# A nanobody against a Streptomyces phosphopantetheinyl transferase

The target is a 4'-phosphopantetheinyl transferase family protein from an unclassified Streptomyces. Its site spans helices, strands and loops, mixing hydrophobic and charged side chains.

Target sequence: MLISSGLEFSLSYSGDLVLIGAASGPIGVDVEPAPQLEVAEQLAKSLHPAECEEVETALPEDRPAVFARLWARKEAYLKGLGTGLGRDAAADDVRGDLPGWCLTDLPVDSGYAAALAVGSTAPSTLLLHRALPG

Starting nanobody: QVQLQESGGGLVQAGGSLRLSCAASGNISEIRAMGWYRQAPGKEREFVAAILNDRFKTYADSVKGRFTISRDNAKNTVYLQMNSLKPEDTAVYYCASLYYNYWGQGTQVTVSS

Here is the predicted structure of the unmutated complex.
């Protein structure tokens, strides 16, 4: 019996949100809550310098969301590359696409950010599921 | 709702080491981002270290190379290994769940010269 494995999957969950992606090539998905302001500002210092600048130039009330967006994109990318790389958070600028990768923000509830990274232009299927309210 | 309990503080000579522990209980899905803060008498609470999803660790400049944050997911415990301690490290150390703003009660670290 021949089993064809043309699909790759990525899973992320945060709170009661579940994000599942599938694609015919490398894929990563991530969903993250927005942290408190002080946390966002501190964690941003570990990102790529341009990403940190984007957080720091945003209005203070927006910095948590800006950080969460960048973080979700970075985690999605790193998941797509593979969990064993040990890549420095500062190594890549995920504000845009990266060579060989398309990064996309996904719509999610207020207070969260989510992202998709695909390693090709191959079609992908996305399922966002809210598990249990409350 | 998460409860955080720090332990491992105490009195130590300069140059010595301590290992702080932060045990988490309750809804453990809420501890994906954990950190350590400290507050010396008369000063503002300051960031020490954070760990996100076991992948990313970040440190305040004043502790880089001396302190190491880690976690043991089987025990739901975050650690702060503090080496080469200085009198300036004297403070109450707090563990925090960074995304959900839960804080422990703190543990005193005193470094004597």
């Amino acid at each position: 019996m021949l089993i064809s494995s043309g699909l790759e999957f990525s899973l992320s969950y945060s709170g009661d949100l579940v994000l599942i992606g599938a694609a015919s090539g490398p894929i990563g998905v991530d969903v993250e809550p927005a942290p408190q302001l002080e946390v966002a500002e501190q964690l941003a210092k570990s990102l790529h310098p341009a990403e940190c600048e984007e957080v720091e130039t945003a209005l203070p009330e927006d910095r948590p969301a800006v950080f969460a967006r960048l973080w979700a994109r970075k985690e999605a990318y790193l998941k797509g590359l593979g969990t064993g790389l040990g890549r420095d958070a500062a190594a890549d600028d995920v504000r845009g696409d990266l060579p060989g990768w398309c990064l996309t923000d996904l719509p999610v509830d207020s207070g969260y950010a989510a992202a998709l990274a695909v390693g090709s232009t191959a079609p992908s299927t996305l399922l966002l599921h809210r598990a249990l309210p409350g | 709702q998460v409860q955080l309990q720090e332990s491992g503080g105490g009195l130590v000579q300069a140059g010595g080491s301590l290992r702080l522990s932060c045990a988490a209980s309750g809804n453990i899905s809420e501890i994906r981002a954990m950190g350590w803060y400290r507050q010396a008498p008369g000063k503002e609470r300051e960031f020490v270290a954070a760990i996100l999803n076991d992948r990313f660790k970040t440190y305040a400049d004043s502790v880089k190379g001396r302190f190491t944050i880690s976690r043991d997911n089987a025990k739901n415990t975050v650690y702060l290994q503090m080496n080469s301690l200085k009198p300036e490290d004297t403070a109450v150390y707090y563990c925090a769940s960074l995304y959900y703003n839960y804080w422990g009660q703190g543990t005193q670290v005193t470094v004597s010269s």

All structures and binding effects here are computed estimates that still need experimental confirmation. Numbering is sequential along each chain, and residues belong to the nanobody unless marked as the target's.

## CDR2 and neighbouring CDR1

Q: Phe56 rests against target Trp71 and Ala89, and Thr58 hydrogen-bonds to target Ser46. Does Phe56Leu + Thr58Leu improve predicted binding, or is it a liability?

A: It's a liability. No reliable pose emerges, so the cause stays open.

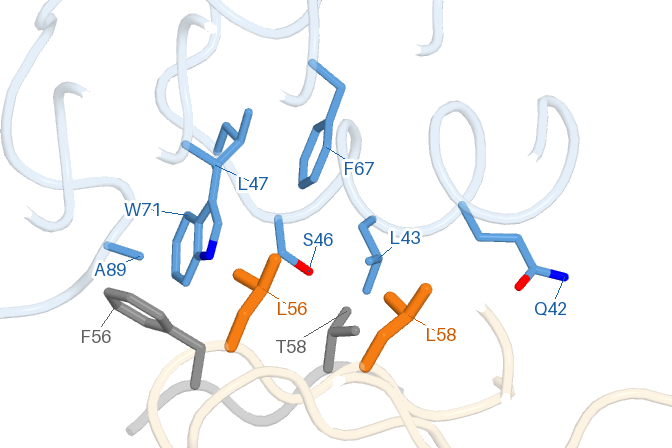
Phe56Leu + Thr58Leu near target Ser46 and Trp71, with old side chains gray, new ones orange and target residues blue. The close-ups each come from a single predicted structure, whose polar contacts are dashed; only those that persist from model to model count as bonds in the text.

Q: Arg32 forms a salt bridge with target Glu32, and Leu52 touches target Leu43 and Trp71. Is Arg32Tyr + Leu52Gly predicted to improve on the starting design?

A: No, it's a large step backward, with no dependable pose. Losing a charge and a hydrophobic contact together may be too costly.

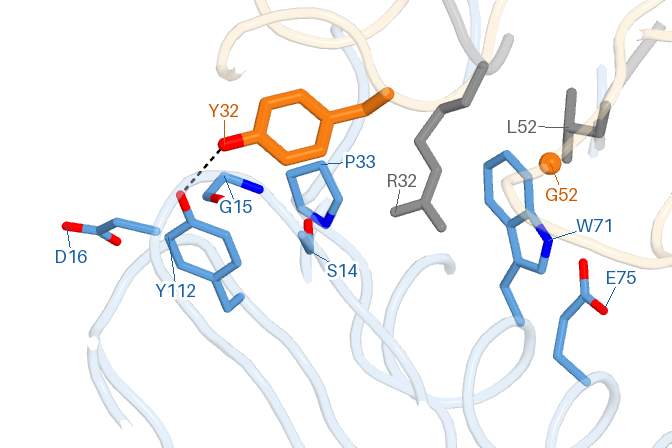
Arg32Tyr + Leu52Gly near target Ser14, Pro33 and Trp71.

Q: Phe56 lies against target Trp71, while Lys57 has no steady partner. Can Phe56Leu + Lys57Thr out-bind the starting design in the prediction?

A: Yes, by a wide margin, and it becomes the current lead. Leu56 nestles among target Leu43, Ser46, Leu47, Phe67 and Trp71, and Thr57's backbone hydrogen-bonds to target Ser46. Leucine may fit this largely hydrophobic patch better than a rigid ring, though the swaps share the credit.

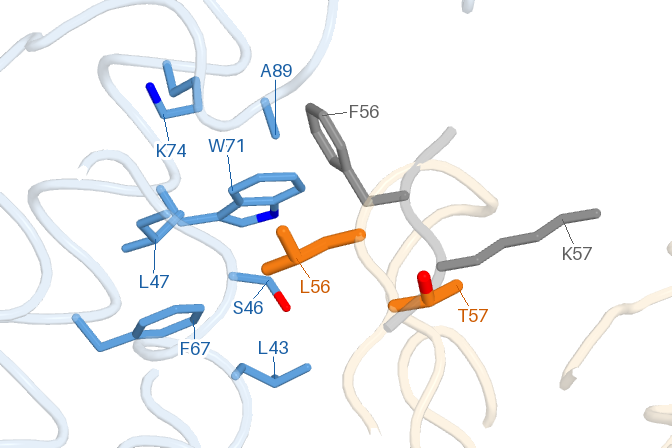
Phe56Leu + Lys57Thr near target Leu43, Ser46 and Trp71.

## The loops facing the target's helices

Q: Asp54 grazes target Leu85, Thr58 hydrogen-bonds to the backbone of target Gln42, and CDR3's Tyr99 covers target Pro33 and Pro35. Does Asp54Glu + Thr58Lys + Tyr99Leu help or hurt predicted binding?

A: It hurts badly. Without a trustworthy pose, no single swap can be blamed.

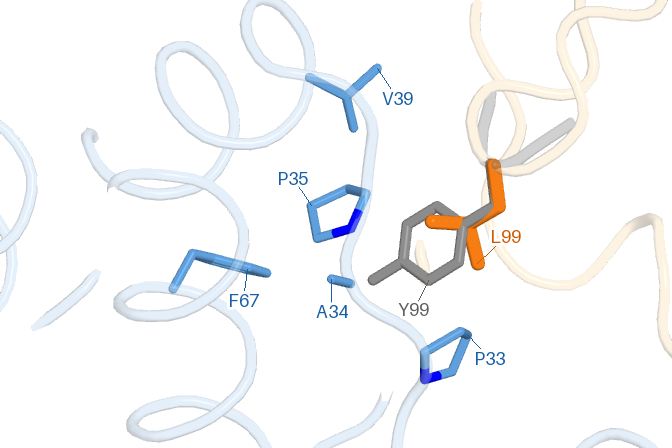
Tyr99Leu, laid onto the earlier pose, near target Pro33 and Pro35.

Q: Thr57 bonds to target Ser46, and Thr58 sits against target Gln42 and Leu43. Is Thr57Ser + Thr58Ile a predicted improvement on the current lead?

A: No, it's a long step backward, and its placement is uncertain. Isoleucine lacks threonine's hydroxyl, which may matter in the current lead's pose.

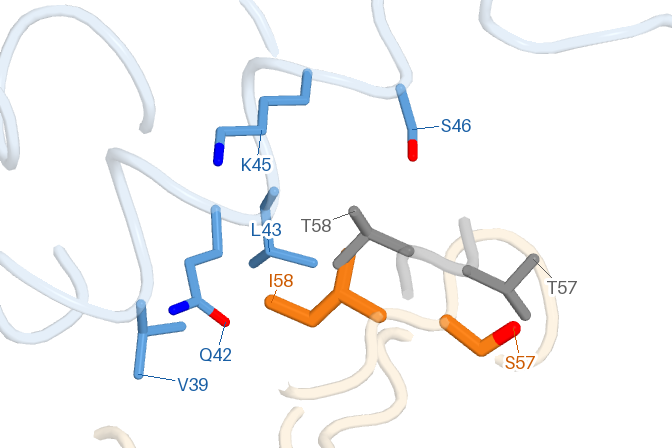
Thr57Ser + Thr58Ile near target Gln42, Leu43 and Ser46.

Q: Arg55 pairs with target Glu75 and lies along target Trp71, Leu78 and Leu85, while Thr58 holds target Gln42. Can Arg55Gly + Thr58Leu out-bind the current lead?

A: No, it's predicted to fall far short, with no settled pose. Glycine offers neither arginine's charge nor its packing surface, a plausible cost.

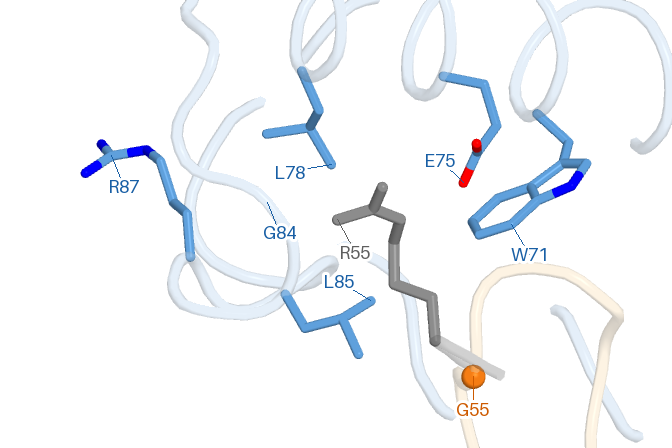
Arg55Gly, laid onto the earlier pose, near target Trp71, Glu75 and Leu78.

Q: Arg32 and Arg55 pair with target Glu32 and Glu75, and Leu56 fills the hydrophobic patch. Does Arg32Tyr + Arg55Tyr + Leu56Val improve modelled binding, or is it a liability?

A: It's a serious liability. Tyr32 hydrogen-bonds to target Glu32, Tyr55 only brushes the surface, and Val56 reaches just target Trp71. Lost salt bridges and thinner packing probably add up.

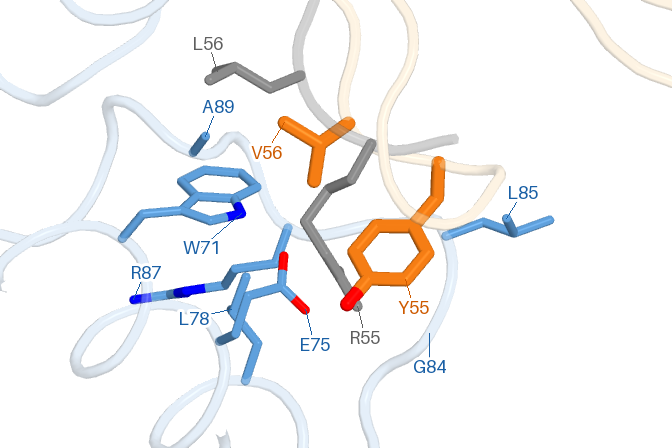
Arg55Tyr + Leu56Val near target Trp71, Glu75 and Leu78.

Q: Thr58 meets target Gln42 and Leu43, and Tyr99 rests on target Pro33 and Pro35. Would you expect Thr58Asp + Tyr99Gln to improve on the current lead?

A: It's a large predicted step backward, without a convincing pose. Aspartate may sit poorly beside a leucine, and glutamine has no ring to lay against prolines.

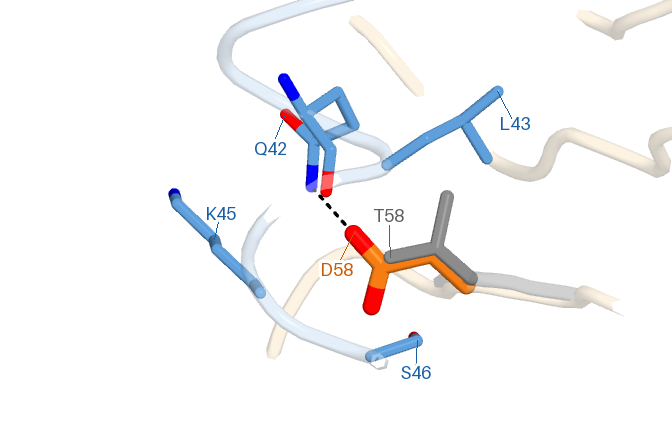
Thr58Asp near target Gln42 and Leu43.

## Around the target's glutamates

Q: Arg32 bonds to target Tyr13, Ser14 and Glu32, Asp54 skims target Leu85, and Leu98 touches target Val39. Can Arg32Lys + Asp54Thr + Leu98Thr out-bind the current lead?

A: No, it's computed to fall short. Lys32 keeps the salt bridge, and both threonines keep their predecessors' partners. Hydrogen bonds to target Tyr13 and Ser14 disappear, as does Asn53's to target Glu32, which may explain the decline.

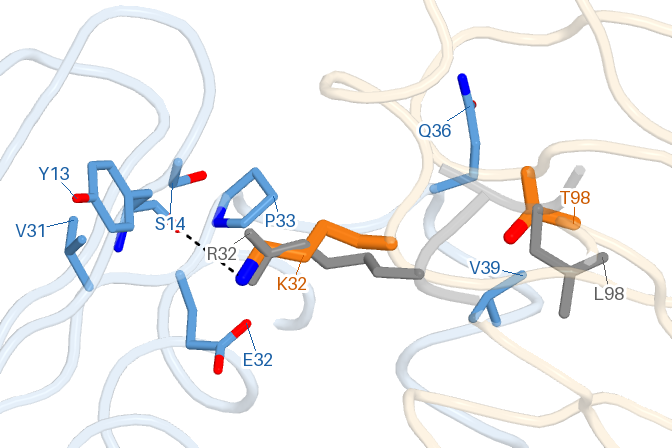
Arg32Lys + Leu98Thr near target Tyr13, Glu32 and Val39.

Q: Asp54 hardly reaches target Leu85, whereas Arg55 bonds to target Glu75 and Gly84. Does Asp54Glu + Arg55Ser improve predicted binding, or is it a liability?

A: It's a liability. Glu54 stays peripheral, and Ser55 only grazes target Trp71 and Glu75. In this pose, serine seems too short to replace arginine.

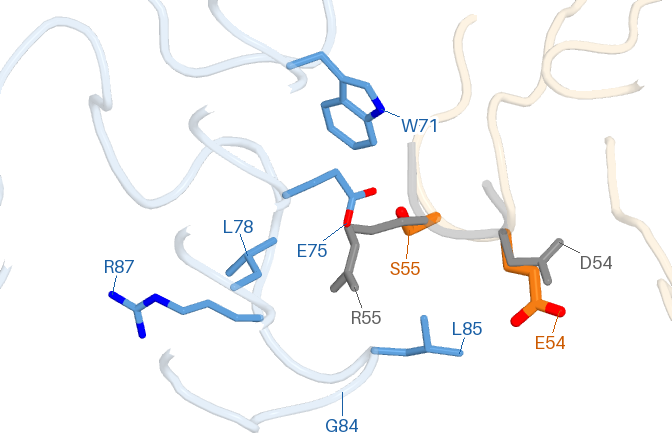
Asp54Glu + Arg55Ser near target Trp71, Glu75 and Leu85.

Q: Leu52 leans on target Leu43, Phe67 and Trp71, and Thr58 on target Gln42 and Leu43. Is Leu52Ser + Thr58Leu predicted to be an improvement?

A: Yes, a large one, and it becomes the current lead. The pose shifts: Ser52 hydrogen-bonds to target Glu75, and Leu58 settles against target Leu43, Ser46, Trp71 and Ala89. The gain comes despite Asp54 approaching like charges on target Asp30 and Glu75.

Thr58Leu also appears in two losing rounds, so context seems to matter. Perhaps shrinking residue 52 lets Leu58 take over the hydrophobic patch.

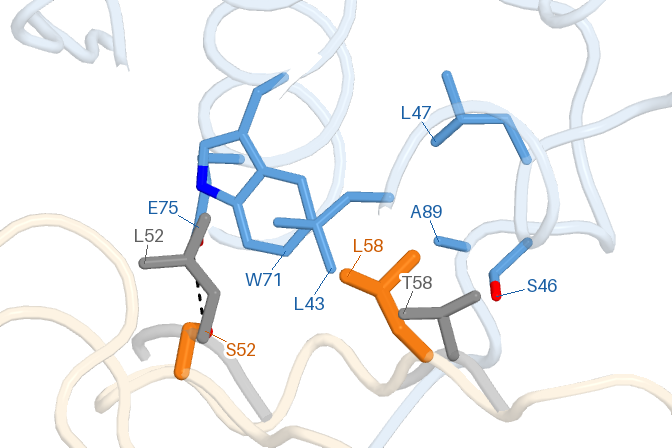
Leu52Ser + Thr58Leu, with the old binder laid onto the new pose, near target Leu43, Trp71 and Glu75.

Q: Arg32 now pairs with target Asp30 and Glu32, while Ala33 and Asn53 lack steady contacts. Can Arg32Lys + Ala33Leu + Asn53Val out-bind the current lead?

A: Yes, it's predicted to, and all three swaps carry forward. Lys32 holds target Glu32 and the backbone of target Tyr13 and Val31, Leu33 reaches target Trp71, and Val53 has no steady partner. Extra packing on the tryptophan may help, though this round doesn't isolate it.

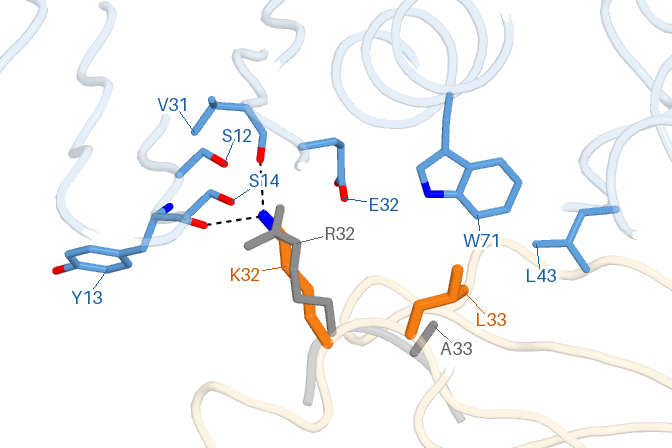
Arg32Lys + Ala33Leu near target Tyr13, Glu32 and Trp71.

## Target Trp71 and the nearby loop

Q: Leu33 and Leu58 both touch target Trp71, and Arg55 bonds backbone to backbone with target Arg87. Does Leu33Gln + Arg55Tyr + Leu58Asn strengthen or weaken predicted binding?

A: It weakens it greatly. Tyr55 keeps the backbone bond and Asn58 hydrogen-bonds to target Ser46, but Gln33 makes only glancing contact. Polar amides are probably poor substitutes for leucines on this surface.

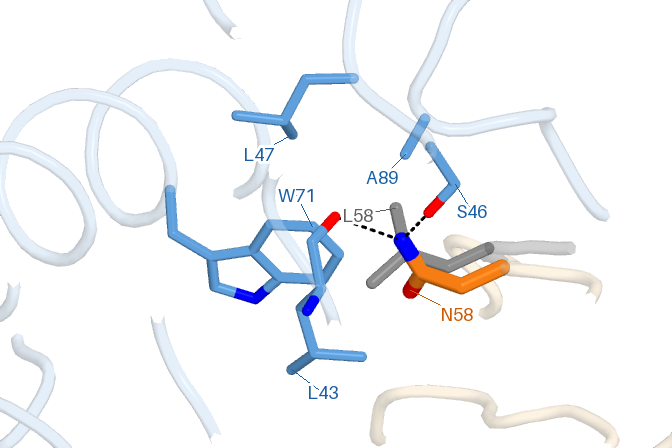
Leu58Asn near target Leu43, Ser46 and Trp71.

Q: Lys32 pairs with target Glu32, and Thr57 bonds to the backbone of target Arg87 and Ala89. Is Lys32Gly + Thr57Met a predicted improvement?

A: No, it's roughly equal, so the current lead stays. Gly32 loses lysine's contacts, while Met57 keeps the backbone pairing and lies along target Gly86, Arg87 and Asp88. Either the effects cancel or Lys32 matters less than its contacts suggest.

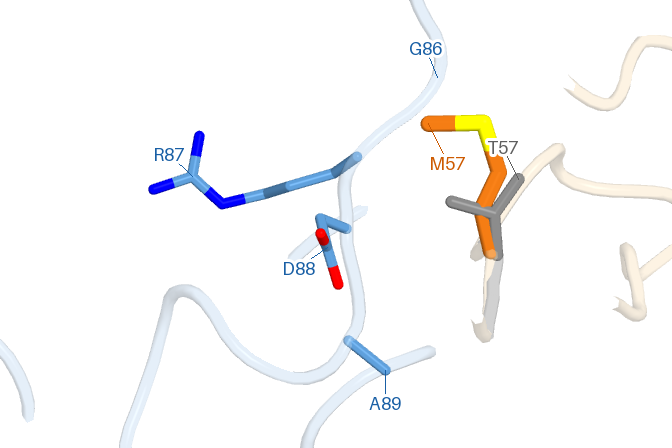
Thr57Met near target Gly86, Arg87 and Asp88.

Q: Leu56 now sits among target Trp71, Lys74, Glu75 and Leu78, and Leu98 touches target Val39 and Leu43. Can Leu56His + Leu98Trp out-bind the current lead?

A: No, it falls far short in the prediction. Trp98 keeps the same partners, while His56 hydrogen-bonds to target Glu75 but leaves target Trp71. Arg55 also loses its backbone bond to target Arg87. The new polar bond apparently cannot repay these losses.

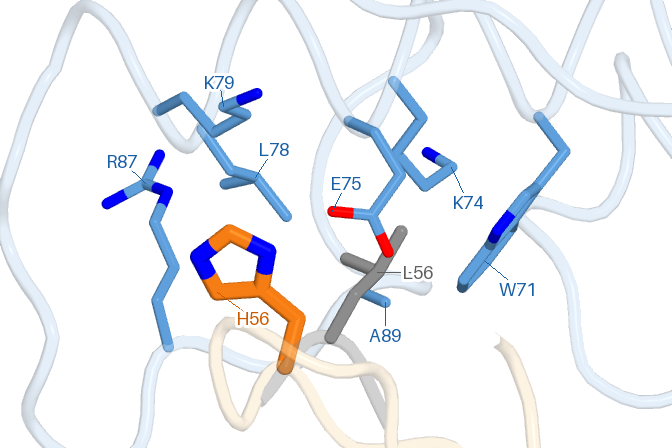
Leu56His near target Trp71, Glu75 and Leu78.

Q: Lys32 engages target Tyr13, Val31 and Glu32, and Tyr59's backbone bonds to target Ser46. Does Lys32Arg + Tyr59Thr improve predicted binding, or is it a liability?

A: Neither; it's neutral, and the current lead stays. Those contacts survive, though Leu33 slips off target Trp71. Arginine preserves the charge, and a backbone bond presumably needs no particular side chain.

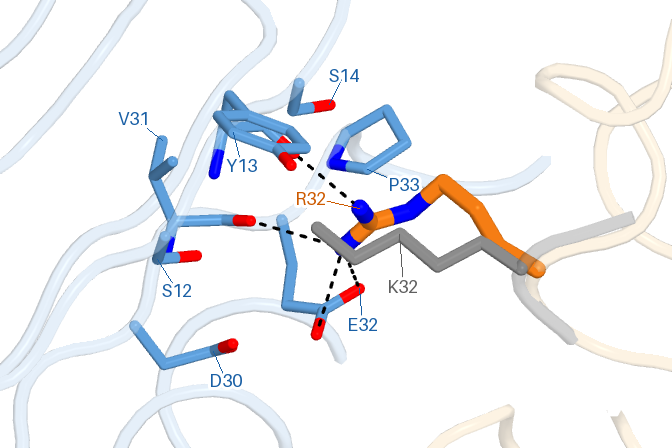
Lys32Arg near target Tyr13, Val31 and Glu32.

Q: Leu56 lies between target Trp71 and the loop, where Thr57 pairs with the backbone of target Arg87. Is Leu56Tyr + Thr57Asp predicted to improve on the current lead?

A: No, it's a large step backward. Tyr56 keeps leucine's partners and adds a hydrogen bond to target Asp92, but Asp57 lands close to target Asp88. Charge repulsion is a likely cost, although tyrosine's bulk may contribute.

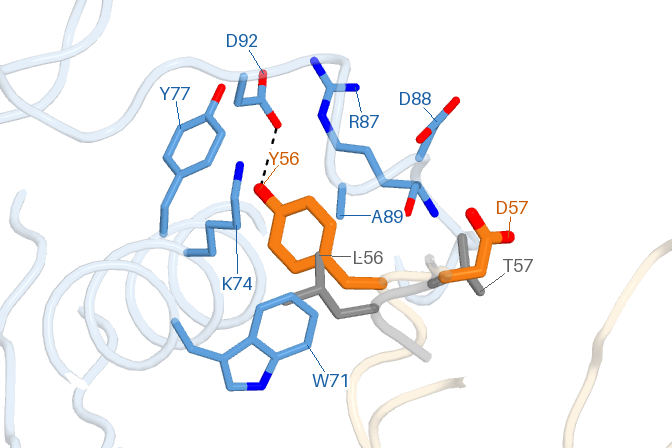
Leu56Tyr + Thr57Asp near target Trp71, Asp88 and Asp92.

## The whole interface

The best design carries Arg32Lys + Ala33Leu + Leu52Ser + Asn53Val + Phe56Leu + Lys57Thr + Thr58Leu. Its interface is confidently modelled, and it is predicted to bind far better than the start.

Final nanobody: QVQLQESGGGLVQAGGSLRLSCAASGNISEIKLMGWYRQAPGKEREFVAAISVDRLTLYADSVKGRFTISRDNAKNTVYLQMNSLKPEDTAVYYCASLYYNYWGQGTQVTVSS

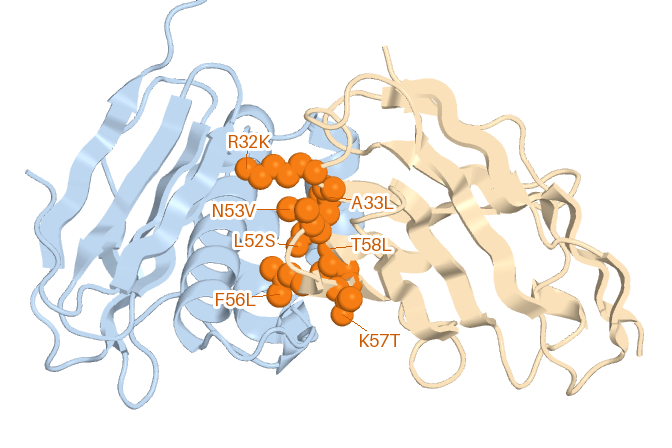
The final complex, with the target pale blue, the nanobody pale orange and side chains that differ from the start as orange spheres.

The predictions favor leucines at 33, 56 and 58 around target Trp71, with a small polar residue at 52 facing target Glu75. Backbone bonds from 55 and 57 fasten CDR2 to the stretch around target Arg87. Leu98 covers target Val39 and Leu43, and Tyr99 covers target Pro33 and Pro35. Lysine or arginine at 32 suits target Glu32, although glycine there ties when accompanied by Met57.

The predictions disfavor variants that replace the central leucines with polar residues or put an acid at 57, beside target Asp88, even when they gain hydrogen bonds. Every round combines swaps, so these preferences are inferences, and they apply to the final pose.